# Substitutions in a minibinder against an Alcanivoracaceae acyltransferase

Target acyltransferase: MQLISRLRFFVVYVFFKVNFFVFGKDISFLGLPKLSYDTRFVRGRRVTIGYRFFCGRNCHIAAPAQIGDDVMFAGDVALVGGDHKFDEVSVPMNAAGRDVMKDIIIEDDVWVGFRAVILHGVHIGKGAVIAAGSIVTKNVDSYSIVAGNPAKHIRYRKMP

Starting minibinder: SEEEELVEFAAELLAMVEKGEKISKETAARFNFMPKDVLLKEAERMEDEGDEEAEELYEDVINWFLMFMNMLKEAEAEEGN

Predicted structure:
């Protein structure tokens, strides 16, 4: 049994490395992330993932991101990339190009709730909780619980 | 053994990734099917022995294969744009 467990770990590790490489997904990770089959990584977004990442169903990773250890995404979470430029009115927005995307930074021990949306460039501090359905447009303090659209600080987590 | 062949294949592919060598989608598909076959046989053995983790292994293997299929489907849609 121990030999099969070590073989499984290596094979799964190689599975992620090979498929991300073949399909042009710029993803690096520590340990083995727990991803659902319908997790989507948009090409050209560099994503780094720490240990013990969990991602629920139907998540959409469309922004560059640095994800720490022990981070959990519930289902339907979206990391959203840059918009089309819209200040040049002489061309249609779909022909104007896009603004530069900034990394989303998610520190260790962050819980991102069901159907939360996080905009590019947002920094989420260690141990924060993003309530379900929240639209996170600004940085979130460490250990803060935020909610709403746009997400606002509700309270800090209770210390043991 | 089938396990040894899988490990050798995995090691060869990992080395290609590290060197930046091209891997065809056909070769990637072959690799994705091979772990499915080997690990599903292991899950059946575990189930026959009453190992409670057999169901988790079945679910993991199915999840990996579906993930590969979704990446392939996404790539085909991007080529059609």
């Amino acid at each position: 049994m121990q030999l099969i467990s070590r073989l499984r770990f290596f094979v799964v590790y190689v599975f992620f490395k090979v498929n991300f490489f073949v399909f042009g997904k710029d993803i690096s990770f520590l340990g083995l992330p727990k991803l659902s089959y319908d997790t989507r990584f948009v090409r050209g977004r560099r994503v780094t993932i720490g240990y013990r990442f969990f991602c629920g169903r139907n998540c959409h990773i469309a922004a560059p991101a640095q994800i720490g250890d022990d981070v959990m995404f519930a289902g339907d979470v979206a990391l959203v990339g840059g918009d089309h430029k819209f200040d040049e009115v002489s061309v249609p927005m779909n022909a104007a190009g896009r603004d530069v995307m900034k990394d989303i930074i998610i520190e260790d021990d962050v819980w991102v709730g069901f159907r939360a949306v996080i905009l590019h460039g947002v920094h989420i501090g260690k141990g924060a909780v993003i309530a379900a359905g929240s639209i996170v447009t600004k940085n979130v303090d460490s250990y803060s619980i935020v909610a709403g659209n746009p997400a606002k600080h509700i309270r800090y987590r209770k210390m043991p | 053994s089938e396990e040894e062949e899988l490990v050798e294949f995995a090691a060869e592919l990992l080395a290609m990734v590290e060197k930046g060598e091209k891997i065809s989608k056909e070769t990637a598909a072959r690799f994705n099917f091979m772990p499915k076959d080997v690990l599903l046989k292991e899950a059946e053995r575990m189930e026959d022995e009453g190992d409670e983790e057999a169901e988790e292994l079945y679910e993991d293997v199915i999840n990996w294969f579906l993930m590969f299929m979704n990446m392939l489907k996404e790539a085909e849609a991007e080529e059609g744009n």

All structures and binding outcomes here are computed predictions, not measurements.

## A10→D

Binder A10, in helix 1, rests against target F10 and V14. Does the A10→D variant retain less predicted affinity than its parent, the best design so far?

Yes, far less. D10 touches the same residues, while binder L13 loses target V18. Burying a charge against hydrophobic side chains is probably too costly for new salt bridges elsewhere to offset.

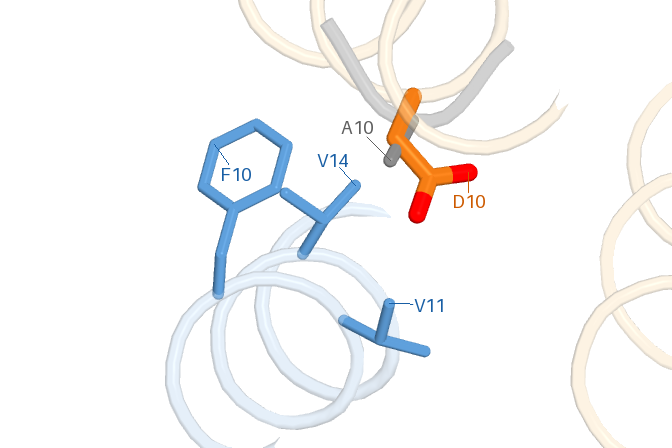
A10→D with target F10, V11 and V14, showing the old side chain in gray, the new in orange and target residues in blue. In every panel, a dashed line is a polar contact in that particular model; the text goes by what most predictions agree on, which may be fewer bonds.

## A75→E and E78→D

In binder helix 3, A75 touches target F23 and E78 forms a salt bridge with target R43. Is this variant predicted to be better, worse or tied?

Tied, and the parent stays. E75 still meets F23, but the shorter D78 loses R43. New salt bridges from binder E56 and E74 to target K34 and R40 may compensate.

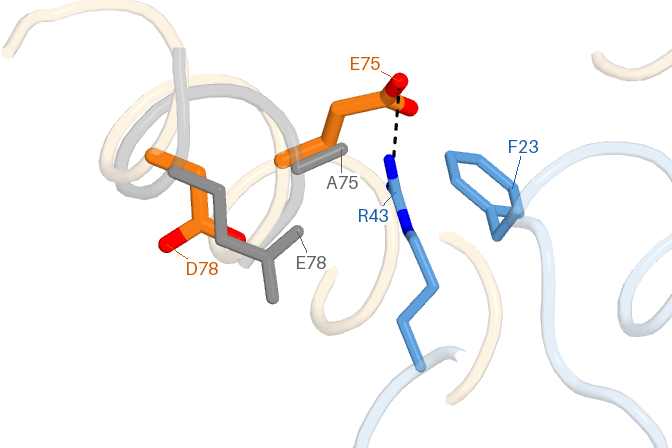
A75→E and E78→D with target F23 and R43.

## E42→D and L72→K

Binder E42, in helix 2, touches target I4, and L72, in helix 3, contacts target F23. If both substitutions were made, would predicted binding suffer?

Yes, severely. The variant has no reliable docked structure, so its contacts are unknown. Lysine may suit the aromatic F23 poorly, but this pair alone cannot assign blame.

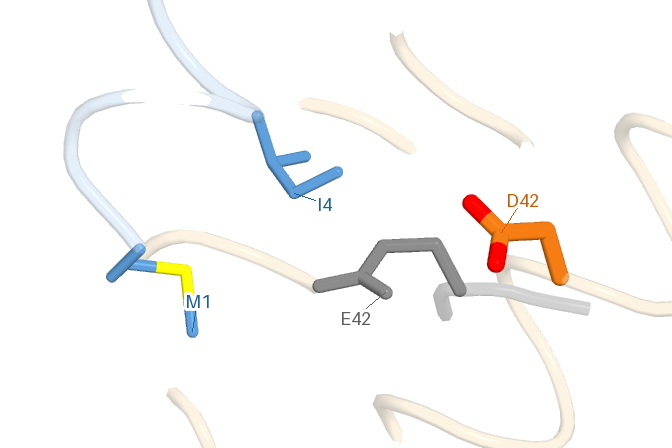
E42→D, superimposed on the parent's pose, with target M1 and I4.

## E3→Q and E42→D

Binder E3, in helix 1, lies against target L7, and E42 against target I4. If we introduce both substitutions, should we expect improvement?

Yes, improvement is expected, and this variant becomes the parent. Q3 keeps L7, D42 only grazes I4, and binder D60 gains a salt bridge to target K34. A neutral amide may sit more comfortably beside leucine, though neither substitution is isolated. Since D42 is tolerated here, L72→K looks the likelier cause of the previous loss.

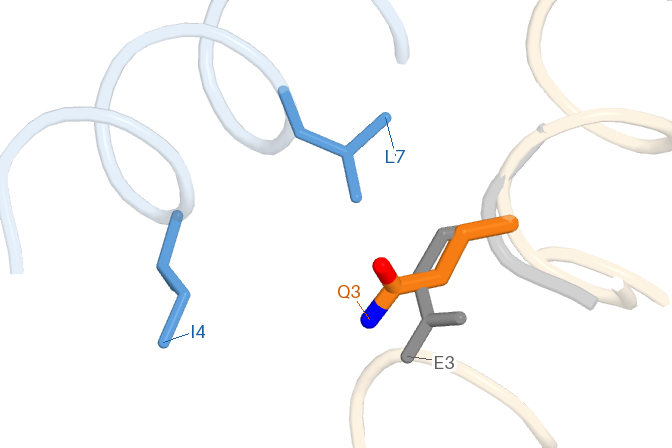
E3→Q with target I4 and L7.

## Q3→F and R45→F

Binder Q3 touches target L7, while R45, in helix 2, just brushes target I4. Is this variant modelled to bind better or worse than the parent?

Worse. F3 reaches target L7 and R8, F45 finds no lasting partner, and binder L57 loses R8. With contacts also gained elsewhere, the decline has no clear explanation.

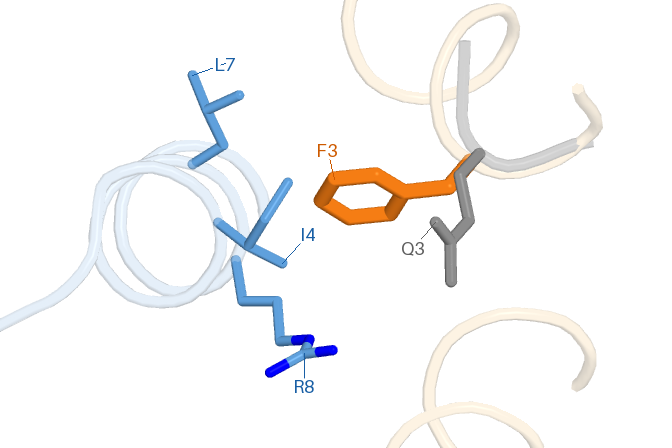
Q3→F with target I4, L7 and R8.

## F31→Y and D51→K

Binder F31, in helix 2, sits against target V14 and F15, and loop residue D51 grazes target M1. Could these substitutions weaken the predicted interaction?

Yes, greatly. Y31 keeps F15, trades V14 for target V18 and hydrogen-bonds to target N19, while K51 has no stable contact. The hydroxyl may pull the ring out of its hydrophobic seat, although K51 could also contribute.

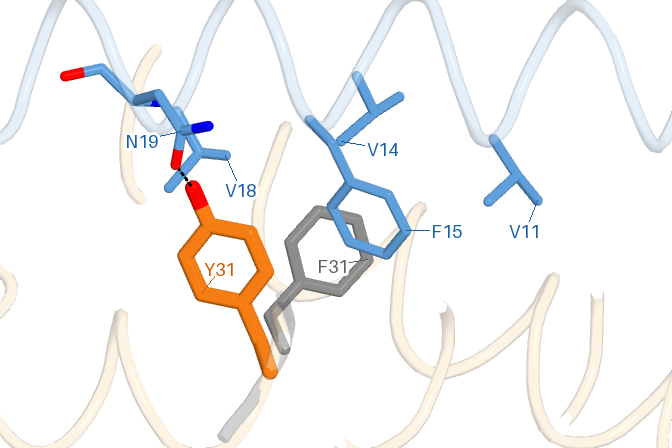
F31→Y with target V11, V14, F15, V18 and N19.

## I23→Y and F68→E

Binder loop residue I23 contacts target F21 and V22, and F68, in helix 3, contacts target F15 and F23. Does this variant retain less predicted affinity than the parent?

Yes, much less, and its placement on the target is uncertain. Glutamate would put a charge between two aromatic rings, and tyrosine may crowd the loop's site. Either could be responsible.

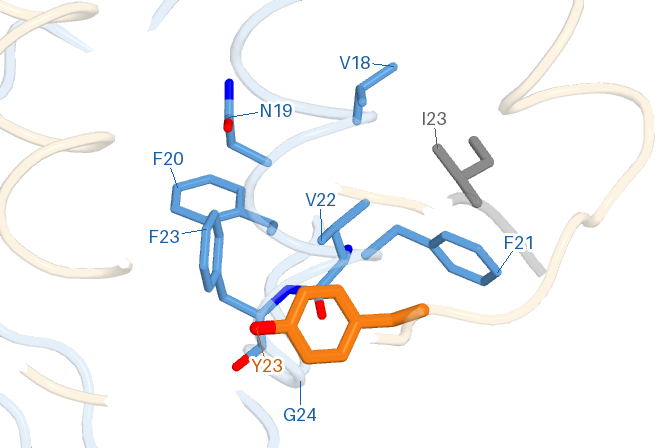
I23→Y, superimposed on the parent's pose, with target V18 through G24.

## V17→M and M67→H

Binder V17, in helix 1, touches target V18 and F21. M67, in helix 3, nestles among target F15, F16, L35 and Y37. Is the prediction better, worse or a tie?

Far worse, with no dependable binding arrangement. Rigid, polar histidine plausibly fits this pocket less well than flexible methionine, but the longer side chain at position 17 may matter too.

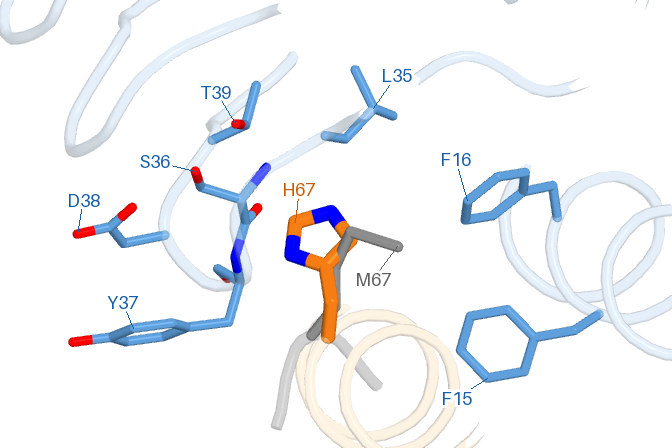
M67→H, superimposed on the parent's pose, with target F15, F16 and L35 through T39.

## Y58→K and L66→K

In binder helix 3, Y58 has no persistent target contact and L66 leans on target Y37. With lysine at both positions, would predicted binding suffer?

No, it would hold steady, and the parent is kept. K58 stays off the target and K66 still touches Y37. Lysine's hydrocarbon stem can probably stand in for leucine while its charge reaches water.

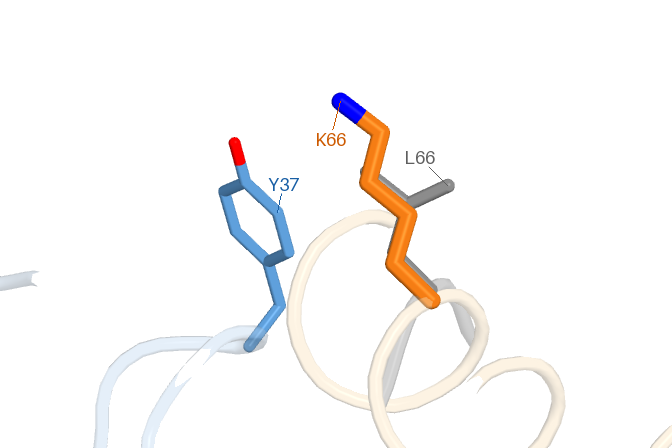
L66→K with target Y37.

## D51→E and M67→Y

Binder D51 skims target M1, and M67 occupies the pocket of target F15, F16, L35 and Y37. Should we expect these substitutions to improve binding?

No, expect a steep decline. E51 makes no lasting contact. Y67 keeps L35 and Y37, adds target F20 and S36, and hydrogen-bonds to the target T39 backbone, but loses F15 and F16. Like the histidine result, this suggests that rings fit here poorly, though neither is tested alone.

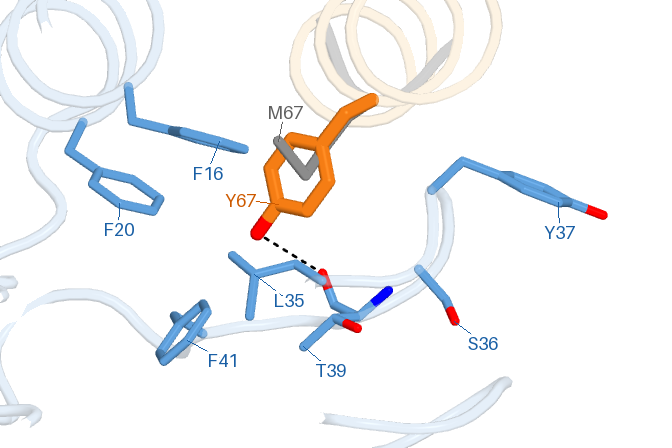
M67→Y with target F16, F20, L35, S36, Y37, T39 and F41.

## W64→A

Binder W64, in helix 3, covers target V12, F15 and F16. Is the W64→A variant predicted to bind better or worse than the parent?

Worse. A64 reaches only F15. Removing the large ring probably leaves a hydrophobic gap, which new contacts from binder D60 and F68 do not make up for.

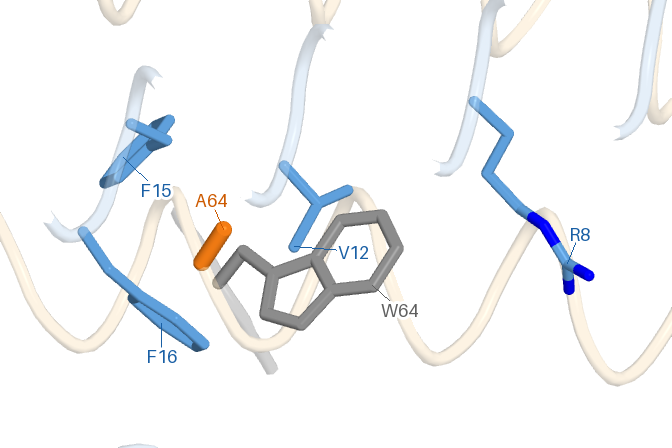
W64→A with target R8, V12, F15 and F16.

## I23→Y and E78→W

Binder I23 rests on target F21 and V22, and E78 pairs with target R43. Could these substitutions weaken the modelled interaction?

Yes, sharply, and no trustworthy complex emerges. Both variants containing Y23 end this way, whereas an earlier variant tolerates losing the R43 salt bridge. That points toward crowding by tyrosine, without clearing the bulky W78.

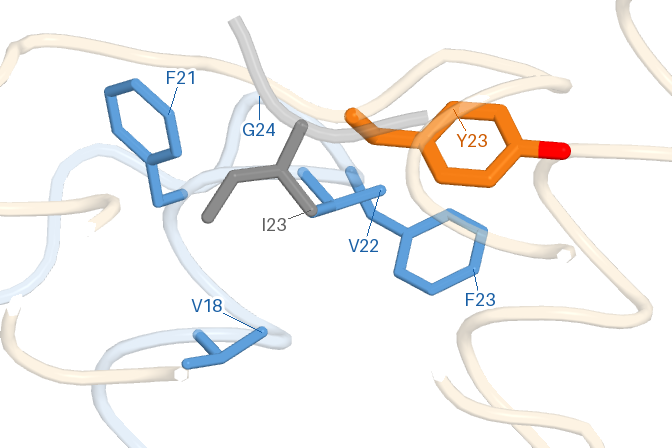
I23→Y, superimposed on the parent's pose, with target V18 and F21 through G24.

## N63→L and E78→D

Binder N63, in helix 3, hydrogen-bonds to the backbone of target L35 and Y37 and touches target S36 and Y37. E78 pairs with target R43. Does this variant retain less predicted affinity than the parent?

Yes, it retains less. L63 keeps the packing but cannot make the hydrogen bonds. D78 loses R43, and binder D60 loses target K34. Because D78 also appears in a tied variant, the missing backbone bonds are the likelier cause.

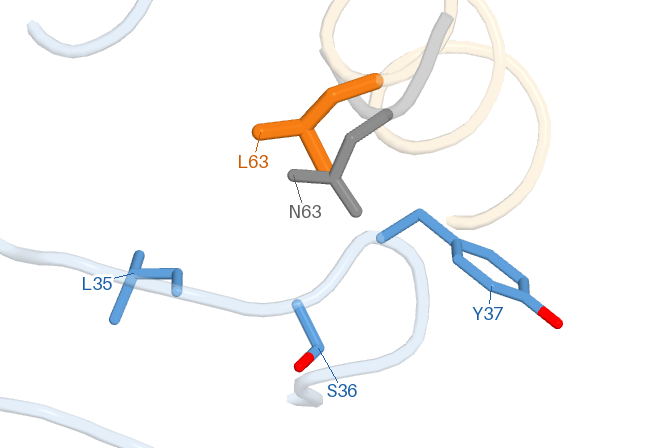
N63→L with target L35, S36 and Y37.

## L39→F and L40→M

Neither L39 nor L40, in binder helix 2, contacts the target consistently. Is this variant predicted to be better, worse or tied?

Better, and it becomes the parent. F39 reaches target R8 and V11, and binder F31 also gains V11, while M40 stays off the interface. The larger ring appears to span a gap that leucine leaves open.

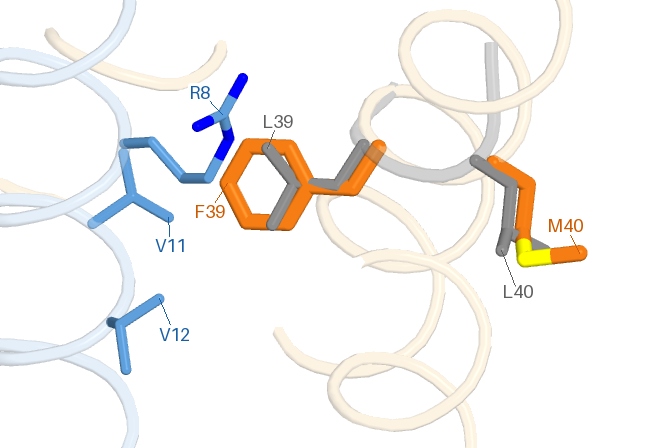
L39→F and L40→M with target R8, V11 and V12.

## A10→V and F68→M

Binder A10 sits against target F10 and V14, and F68 is last described against target F15 and F23. With both substitutions, would predicted binding suffer?

Yes, badly, and the variant cannot be placed with confidence. Both new residues are hydrophobic, so shape may be the problem. Valine could overfill a site that also disfavors aspartate, or methionine could be a poor replacement for the flat ring.

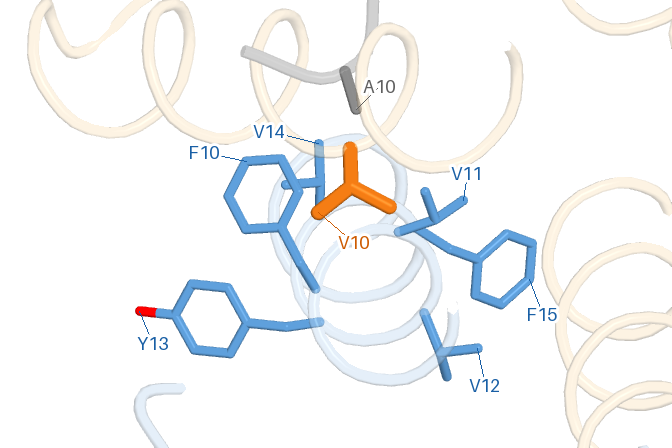
A10→V, superimposed on the parent's pose, with target F10 through F15.

## F39→L

Binder F39 lies against target R8 and V11. If we introduce F39→L while keeping M40, should we expect improvement?

No, expect a decline. L39 scarcely reaches V11, and binder F31 loses that contact too. This single reversal supports crediting phenylalanine at position 39 for the earlier gain.

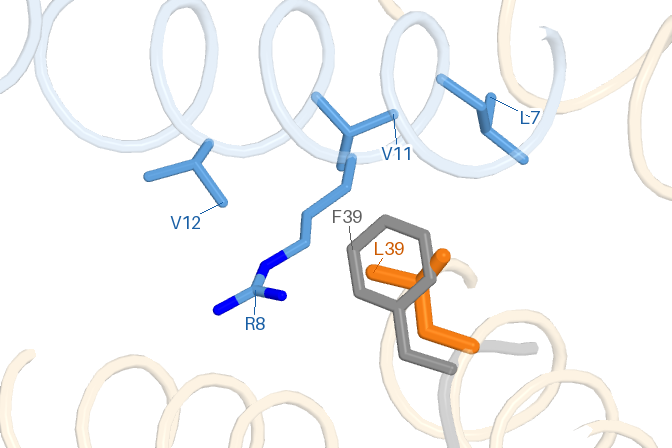
F39→L with target L7, R8, V11 and V12.

## P35→I

Binder P35, in helix 2, touches target V11. Is the P35→I variant modelled to bind better or worse than the parent?

Better, so it is carried forward. I35 contacts both V11 and target F15, and binder F39 gains target V12, although binder F31 loses V11. Isoleucine probably fills more of the hydrophobic surface, and replacing proline may also steady the helix.

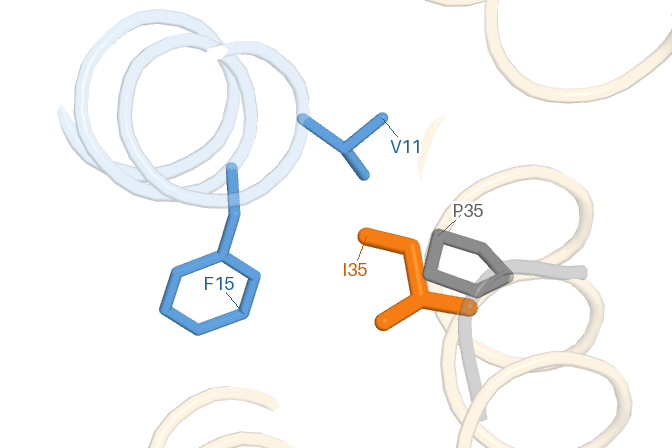
P35→I with target V11 and F15.

## I35→M and W64→Y

Binder I35 contacts target V11 and F15, and W64 now contacts target V12 and F15. Could these substitutions weaken the predicted interaction?

Unlikely; it should stay similar, and the parent is retained. M35 keeps both contacts, while Y64 keeps its two and adds target F16. Both sites seem to accept another sizeable side chain of similar character.

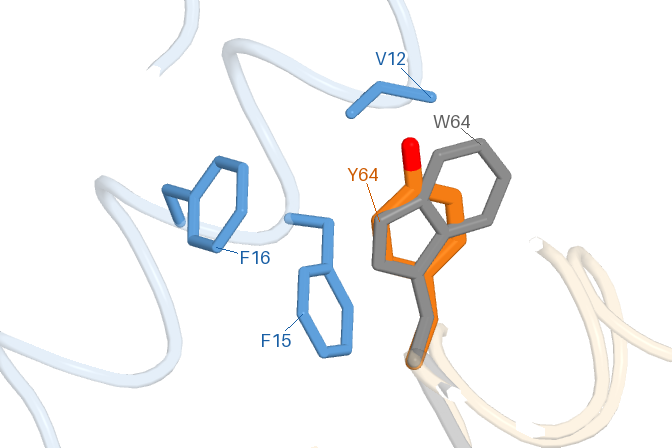
W64→Y with target V12, F15 and F16.

## The final design

The best design carries E3→Q, P35→I, L39→F, L40→M and E42→D. It has a confidently modelled interface and is predicted to bind far better than the starting design.

Final minibinder: SEQEELVEFAAELLAMVEKGEKISKETAARFNFMIKDVFMKDAERMEDEGDEEAEELYEDVINWFLMFMNMLKEAEAEEGN

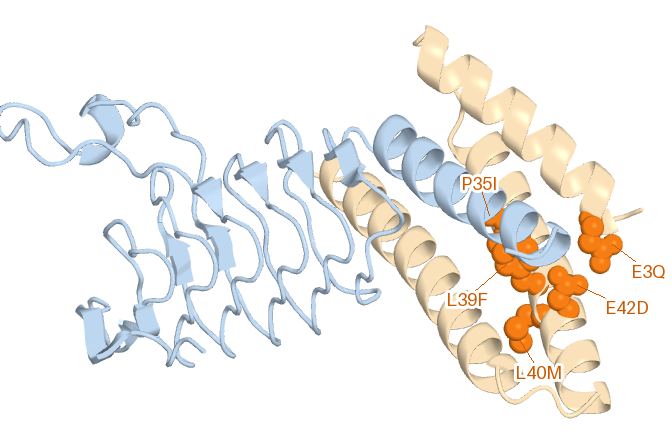
The whole final complex, with the target in pale blue, the binder in pale orange and side chains that differ from the start as orange spheres.

## What this target wants

The predictions favor close hydrophobic packing along the target helix from L7 to F23. On the binder, that means phenylalanine at 39, isoleucine or methionine at 35, and a large aromatic at 64, together covering target R8, V11, V12 and F15. They also favor keeping the small binder A10 and, on evidence from paired substitutions, binder V17, I23, F31, M67, F68 and L72.

Beside that helix, the target's L35 to Y37 loop offers backbone hydrogen bonds, and the predictions favor keeping binder N63 to make them. Binder positions 58, 66 and 75 appear to tolerate charge, and the salt bridge from binder E78 seems dispensable.

The models disfavor charge at binder position 10 and loss of bulk at 39 or 64. Less certainly, they disfavor charge at 68 or 72, tyrosine at 23 or 31, and histidine or tyrosine at 67. A new hydrogen bond does not appear to repay the hydrophobic packing it displaces.